# A nanobody against a PadR-family regulator

How can one binder satisfy a surface that mixes exposed carboxylates, arginines, open backbone and a few nonpolar side chains? That is the problem posed by the helices and strands of this site on an Actinomycetes protein, the transcription regulator PadR N-terminal domain-containing protein. Burying polar groups strips away their water, so they need new partners.

Target sequence: MTRAAFFVLTALADQPRHGYGILRETEELSGGEVQLRVGTLYGVLDRLTADGLIVLDREEVQQGRLRRYYRLTDDGVAALDAEAERMAAGAGAAKRRIAEGRRVRPAAEGPAGLEPPTAPGLAGGYA

Starting nanobody (VHH): EVQLLESGGGEVQPGGSLRLSCAASGFTISDYSMHWYRQAPGKQREWVSTILKKGRTNYAESVKGRFTISRDNAKNTLYLQMSSLRAEDTAVYYCARILAKEWGNQVWGQGTLVTVKP

This is the structural model for those sequences.
């Protein structure tokens, strides 16, 4: 699943939205990392529709303009949930590896290290 | 001259069954995702069910377990088998081919009325 598809599905997870609403929510949810142009958005929506992850929910006329609202299907919810679980697991693994790296390499301010290791021996050296 | 023609609507008692048909012409239904929508009097048109090109199906929560979407590719026809019908299922039912291109290429039938008597 692409980043764009993930944030578009996330933008639709709480309620149906029209195209402009999806653009705004995708930008907010991604902290500005995903800023879709209109043409790119409709390409993503077309792929998600073809994969059965979203459908047209309804159409409304608002201020003389037709607005099309999209919603997740059950398959869309399941796909989003599975990807979110993978991302959470990956994020956890990364944080554990960072923490493990700090314990293997003694830092000046390490948990028990009020003093750096004595003398430059390479015992336990950097690998 | 792409067209969709629904049929099979009618009156039925609660708990009854109906099978709707949607004959397609001018295109091959197995090349597209196909949909059923419905519109009750005074309400917005709402999504009912989808069948994908590869045959996977999706349903609105309100009809899950009671309605089955299917197709017969040899007859180029989409179906909706409805069972355990309720008064809230009373609506005009539409079949549709919908593409989410930037301009929304949509083909709709004229609809078929399903009335579930109270």

All structures here, and all verdicts on whether binding improves, weakens or holds, are computed rather than measured. Numbering runs sequentially along each chain, without an antibody scheme, and residues are the binder's unless marked as the target's.

At the start, framework Y37 and CDR3 I98 rest against target L56, while framework W47 covers target V55, R71 and T73. In CDR2, R56 and N58 meet target D75. Each trial modifies, and is compared with, the best design so far, called the reference.

## The three binding loops

Q: What follows from S33A in CDR1 together with N58S in CDR2?

A: The pair is predicted to be very harmful, and no reliable binding arrangement emerges. S33 has no stable contact, whereas N58 lies against target T73 and hydrogen-bonds to target D75. Losing that amide is a plausible cause, though neither substitution is isolated.

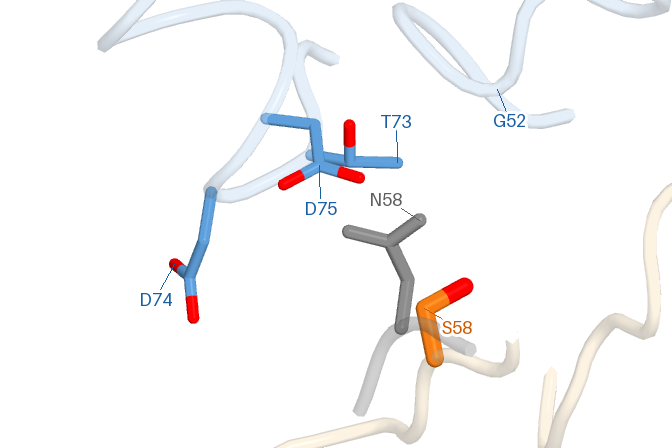
N58S beside target G52, T73, D74 and D75, with the old side chain gray, the new one orange and target residues blue. Throughout, dashed lines are the polar contacts of just the one model drawn; only those that persist from model to model count as bonds in the text.

Q: How does D31S in CDR1 fare alongside L99S in CDR3?

A: They are predicted to stabilize the complex greatly, giving a new reference. Neither serine holds a lasting contact, and L99 only grazes target D46. Nearby, A100, K101 and Q106 gain contacts with target Y70, D46 and R68 respectively, while Q106 loses its hydrogen bond to target E59. CDR3 may settle better, but the credit belongs to the pair.

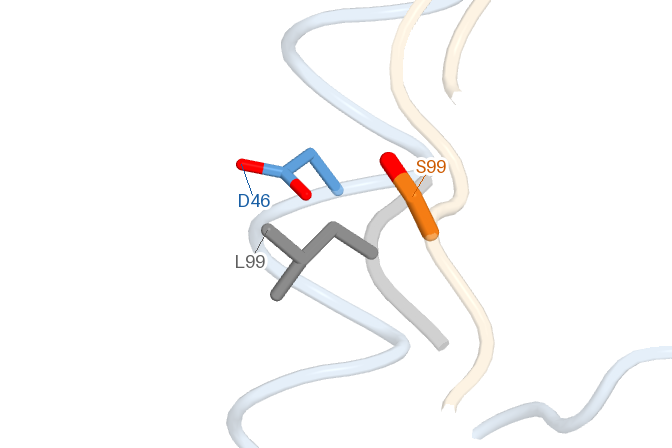
L99S with target D46.

Q: What does L52T do in CDR2?

A: It is predicted to be helpful and is carried forward. Leucine leans on target G52; threonine brushes target A50, D51 and G52. Hydrogen bonds appear from S33 to the backbone of target A50, and from N58 to that of target G52 and D75. The smaller side chain probably lets its neighbors approach.

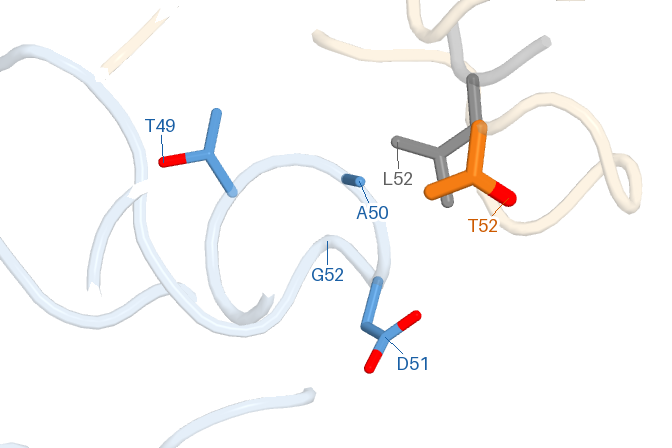
L52T near target T49, A50, D51 and G52.

Q: What if R56K in CDR2 accompanies A100Y in CDR3?

A: Strong destabilization is predicted. Lysine keeps the salt bridge to target D75. Tyrosine keeps alanine's contacts with target L45, D46 and Y70 and adds target T49. These contacts do not explain the loss, and either substitution could be responsible.

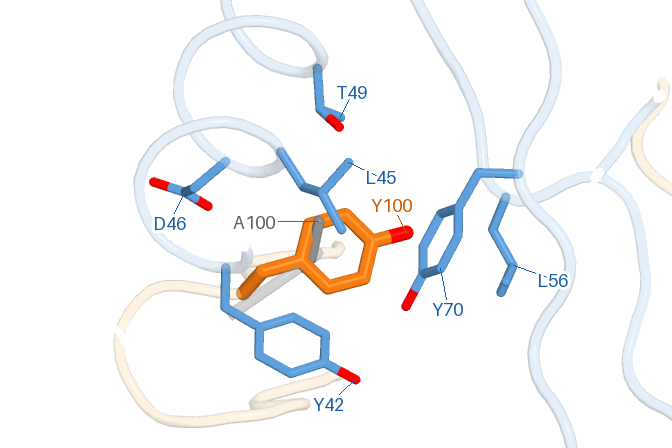
A100Y among target Y42, L45, D46, T49, L56 and Y70.

Q: What is the effect of Q106S in CDR3?

A: It is predicted to be harmful. Glutamine lies against target R68, on a strand, while serine finds no consistent partner and is presumably too short. E102 also loses contact with target Y42.

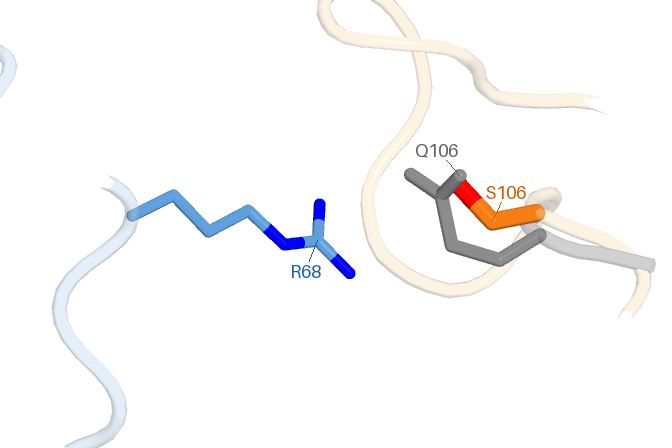
Q106S with target R68.

Q: How do S33R and H35N, both in CDR1, affect the complex?

A: They are predicted to destabilize it severely. In the reference, S33 bonds to the backbone of target A50 and H35 skims target V55. The variant cannot be placed with confidence. Arginine may crowd the target helix, but H35N could also contribute.

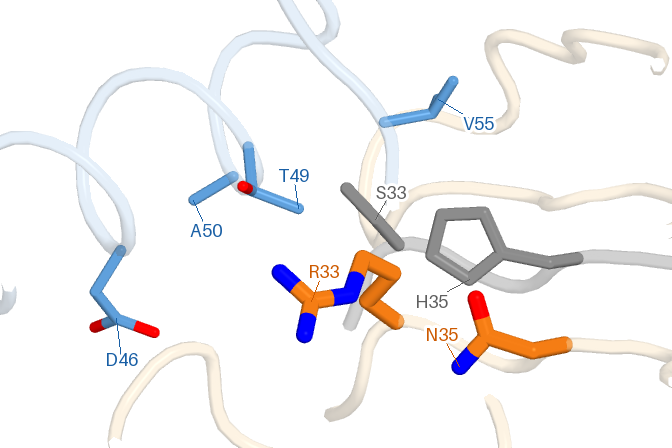
S33R and H35N near target D46, T49, A50 and V55.

## CDR3 and the target's helix and strand

Q: What comes of K101T?

A: This substitution is predicted to be harmful. Lysine rests against target D46, whereas threonine instead bonds through its backbone to target R68. A long, positive side chain probably suits the acidic helix surface better.

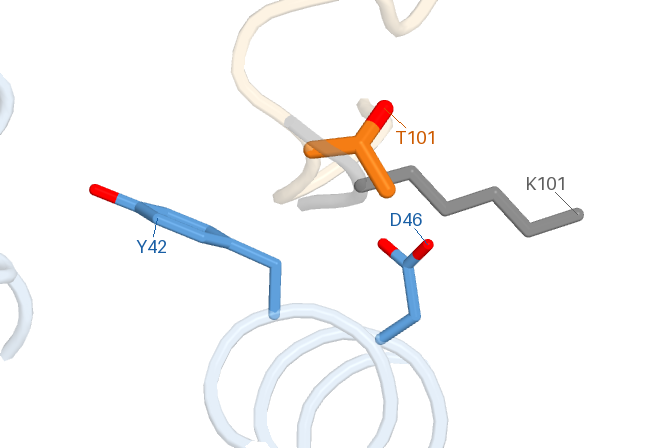
K101T beside target Y42 and D46.

Q: And W103P?

A: It is predicted to be harmless, with no clear gain, so the reference keeps W103. Tryptophan has no persistent contact, and proline just reaches target R68. S33 gains a bond to the backbone of target T49, and K101 gains contact with target Y42 and a backbone bond to target D46. However, A100 and K101 lose packing against target D46, and E102 leaves target Y42. The changes may cancel.

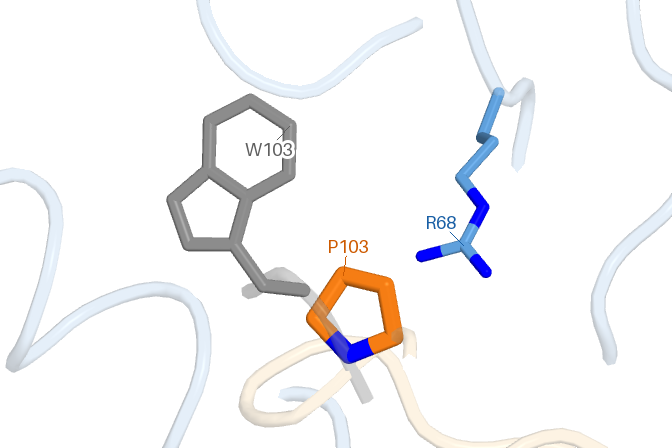
W103P with target R68.

## The loops around target D75 and D46

Q: How does N58H fare in CDR2?

A: It is predicted to be very harmful. Histidine keeps the contacts with target T73 and D75, including a hydrogen bond to the latter, but loses asparagine's bonds to the backbone of target G52, D74 and D75. Framework contacts also shift, with W47 trading target T73 for target D57. The ring apparently cannot reproduce the compact amide's geometry.

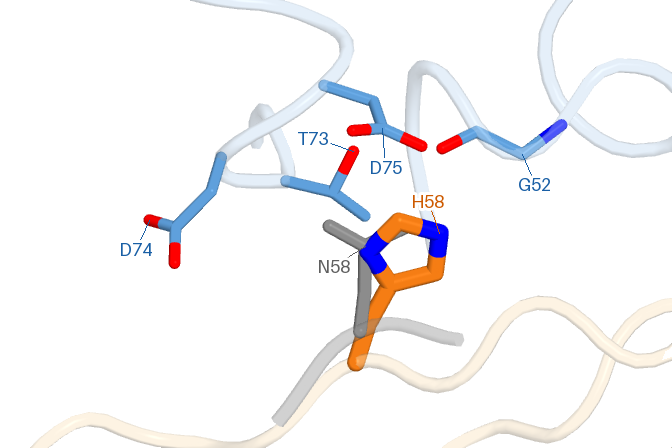
N58H among target G52, T73, D74 and D75.

Q: What happens when CDR3 takes S99L, A100S and E102L together?

A: The trio is predicted to destabilize the complex greatly, leaving no dependable model of its contacts. In the reference, S99 grazes target D46, A100 nestles against target L45, D46 and Y70, and E102 meets target Y42. Restoring leucine or putting a hydroxyl in alanine's partly nonpolar niche could be costly, but this trial cannot separate the three.

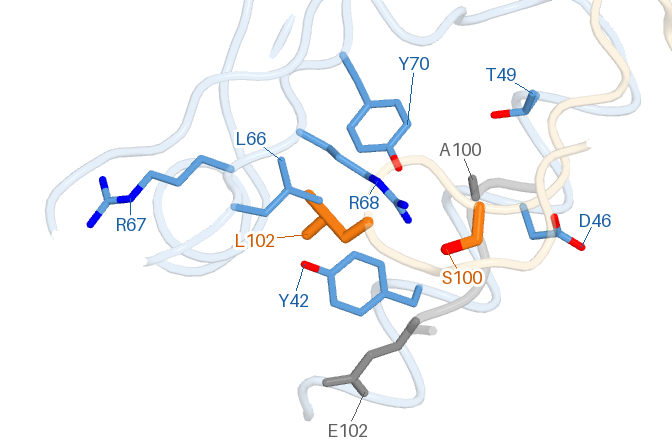
A100S and E102L, overlaid on the reference pose, with target Y42, D46, T49, R68 and Y70.

Q: What about R56S and N58K in CDR2, with A100R in CDR3?

A: A very harmful effect is predicted, and the variant's placement is uncertain. The substitutions remove the salt-bridge partner of target D75, replace the hydrogen-bonding amide, and put a long cation where alanine sits. Any of these might account for the loss.

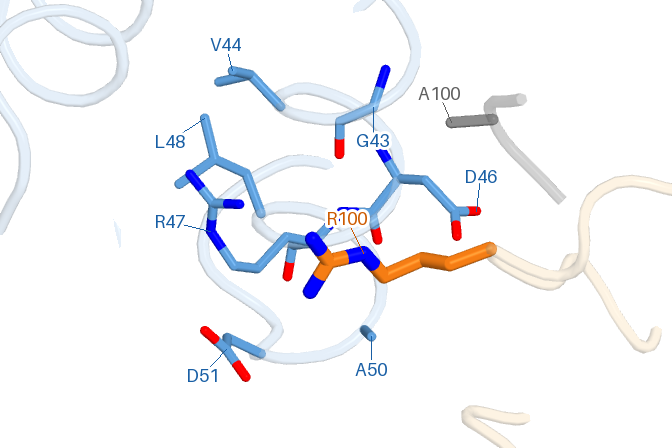
A100R, overlaid on the reference pose, near target G43, D46, R47, A50 and D51.

Q: How does the complex respond to N58Q, S99V and K101A?

A: It is predicted to be strongly destabilized, with no trustworthy bound structure. Glutamine extends the amide by one carbon, valine adds branching near target D46, and alanine removes the positive charge beside that aspartate. Harm from positions 58 and 101 would agree with their single substitutions, though this remains an inference.

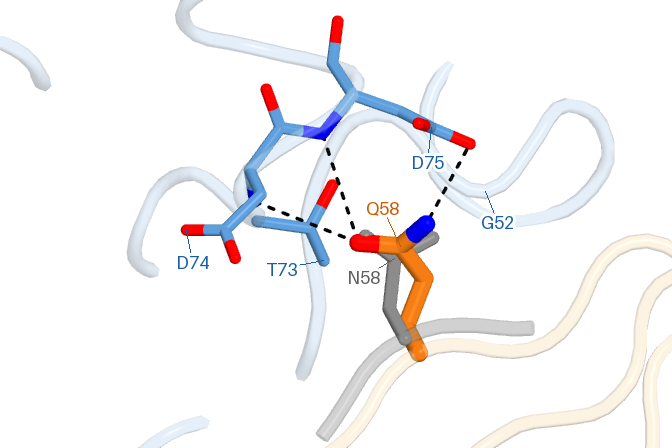
N58Q beside target G52, T73, D74 and D75.

## CDR1 and the length of CDR3

Q: What results from S33A with K101R?

A: The pair is predicted to be harmless, and the reference stays. Alanine replaces serine's hydrogen bond to target A50 with packing, and arginine lies against target D46 as lysine does. This fits a preference for a long cation at 101, and points toward N58S as the problem in the first trial.

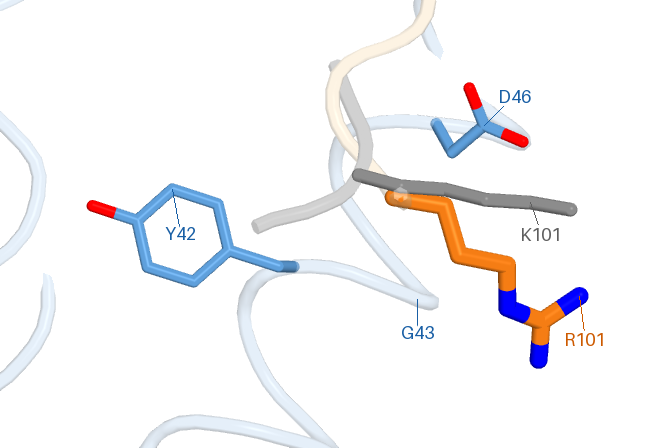
K101R near target Y42, G43 and D46.

Q: What does E102L do alone?

A: Predicted binding is about unchanged, so it is not adopted. Leucine keeps the contact with target Y42 and adds target V38, while N58 loses its bond to the backbone of target G52. Glutamate's charge seems dispensable here.

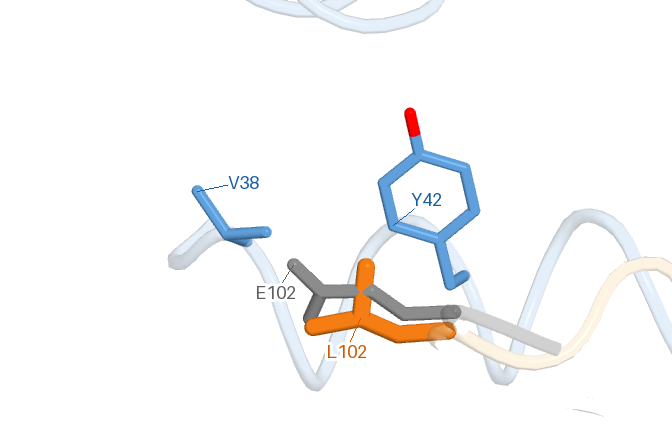
E102L with target V38 and Y42.

Q: How do S33A, W103P and Q106D fare together?

A: They are predicted to stabilize the complex, and all three enter the reference. Aspartate turns glutamine's packing against target R68 into a salt bridge, despite the like charge of nearby target E59. P103 rests against the same arginine, and the S99 backbone bonds to it. The K101 backbone bonds to target D46, while A33 only brushes target T49 and A50, and E102 leaves target Y42. The salt bridge is an attractive explanation, but Q106D is never tested alone.

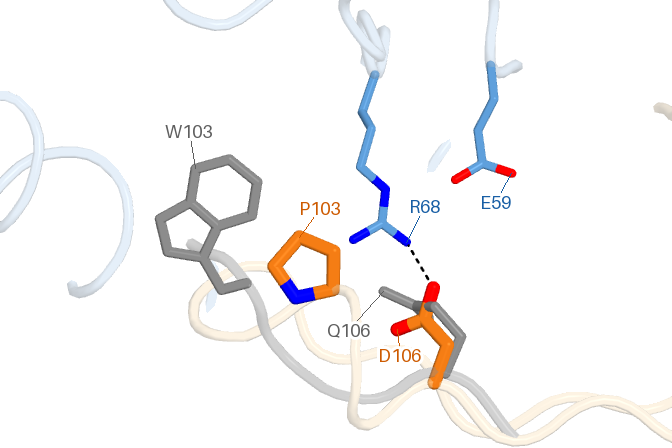
Q106D and W103P with target E59 and R68.

Q: What does A100Y do by itself on this reference?

A: It is predicted to be harmful. Tyrosine gains contacts with target T49 and L56, including a hydrogen bond to the latter's backbone. It loses target L45, however, and the backbones of positions 100 and 101 no longer bond to target D46. Position 100 keeps that bond in the earlier tyrosine variant, so a poor fit for the large ring is the inference that suits both trials.

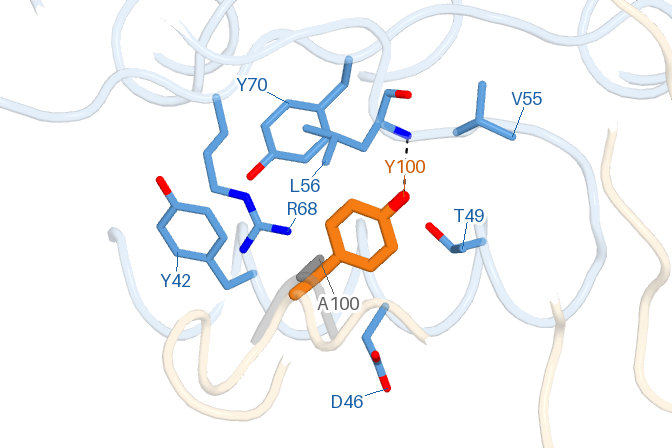
A100Y among target Y42, D46, T49, V55, L56, R68 and Y70.

## The whole interface

The best design carries D31S, S33A, L52T, L99S, W103P and Q106D. It is predicted to bind far better than the start, with a confidently modelled interface.

Final sequence: EVQLLESGGGEVQPGGSLRLSCAASGFTISSYAMHWYRQAPGKQREWVSTITKKGRTNYAESVKGRFTISRDNAKNTLYLQMSSLRAEDTAVYYCARISAKEPGNDVWGQGTLVTVKP

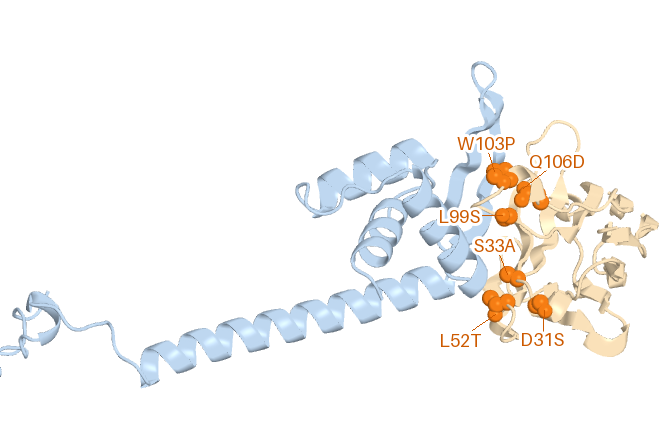
The final complex, with the target pale blue, the binder pale orange and side chains that differ from the start as orange spheres.

The predictions favor a nonpolar core, with Y37 and I98 against target L56 and W47 across target V55, R71 and T73, although these positions are never varied. Around it, complementary charges pair R45, R56 and K64 with target E59, D75 and D74 respectively.

In CDR2, they favor asparagine at 58 for bonding to the target backbone, and compact threonine at 52. In CDR3, they favor small residues at 99 and 100, a long cation at 101 beside target D46, and P103 with D106 around target R68. Position 33 accepts serine or alanine, and 102 accepts glutamate or leucine. The predictions argue against replacing N58, putting bulk at 100, removing the charge at 101, placing serine at 106, or combining arginine at 33 with asparagine at 35.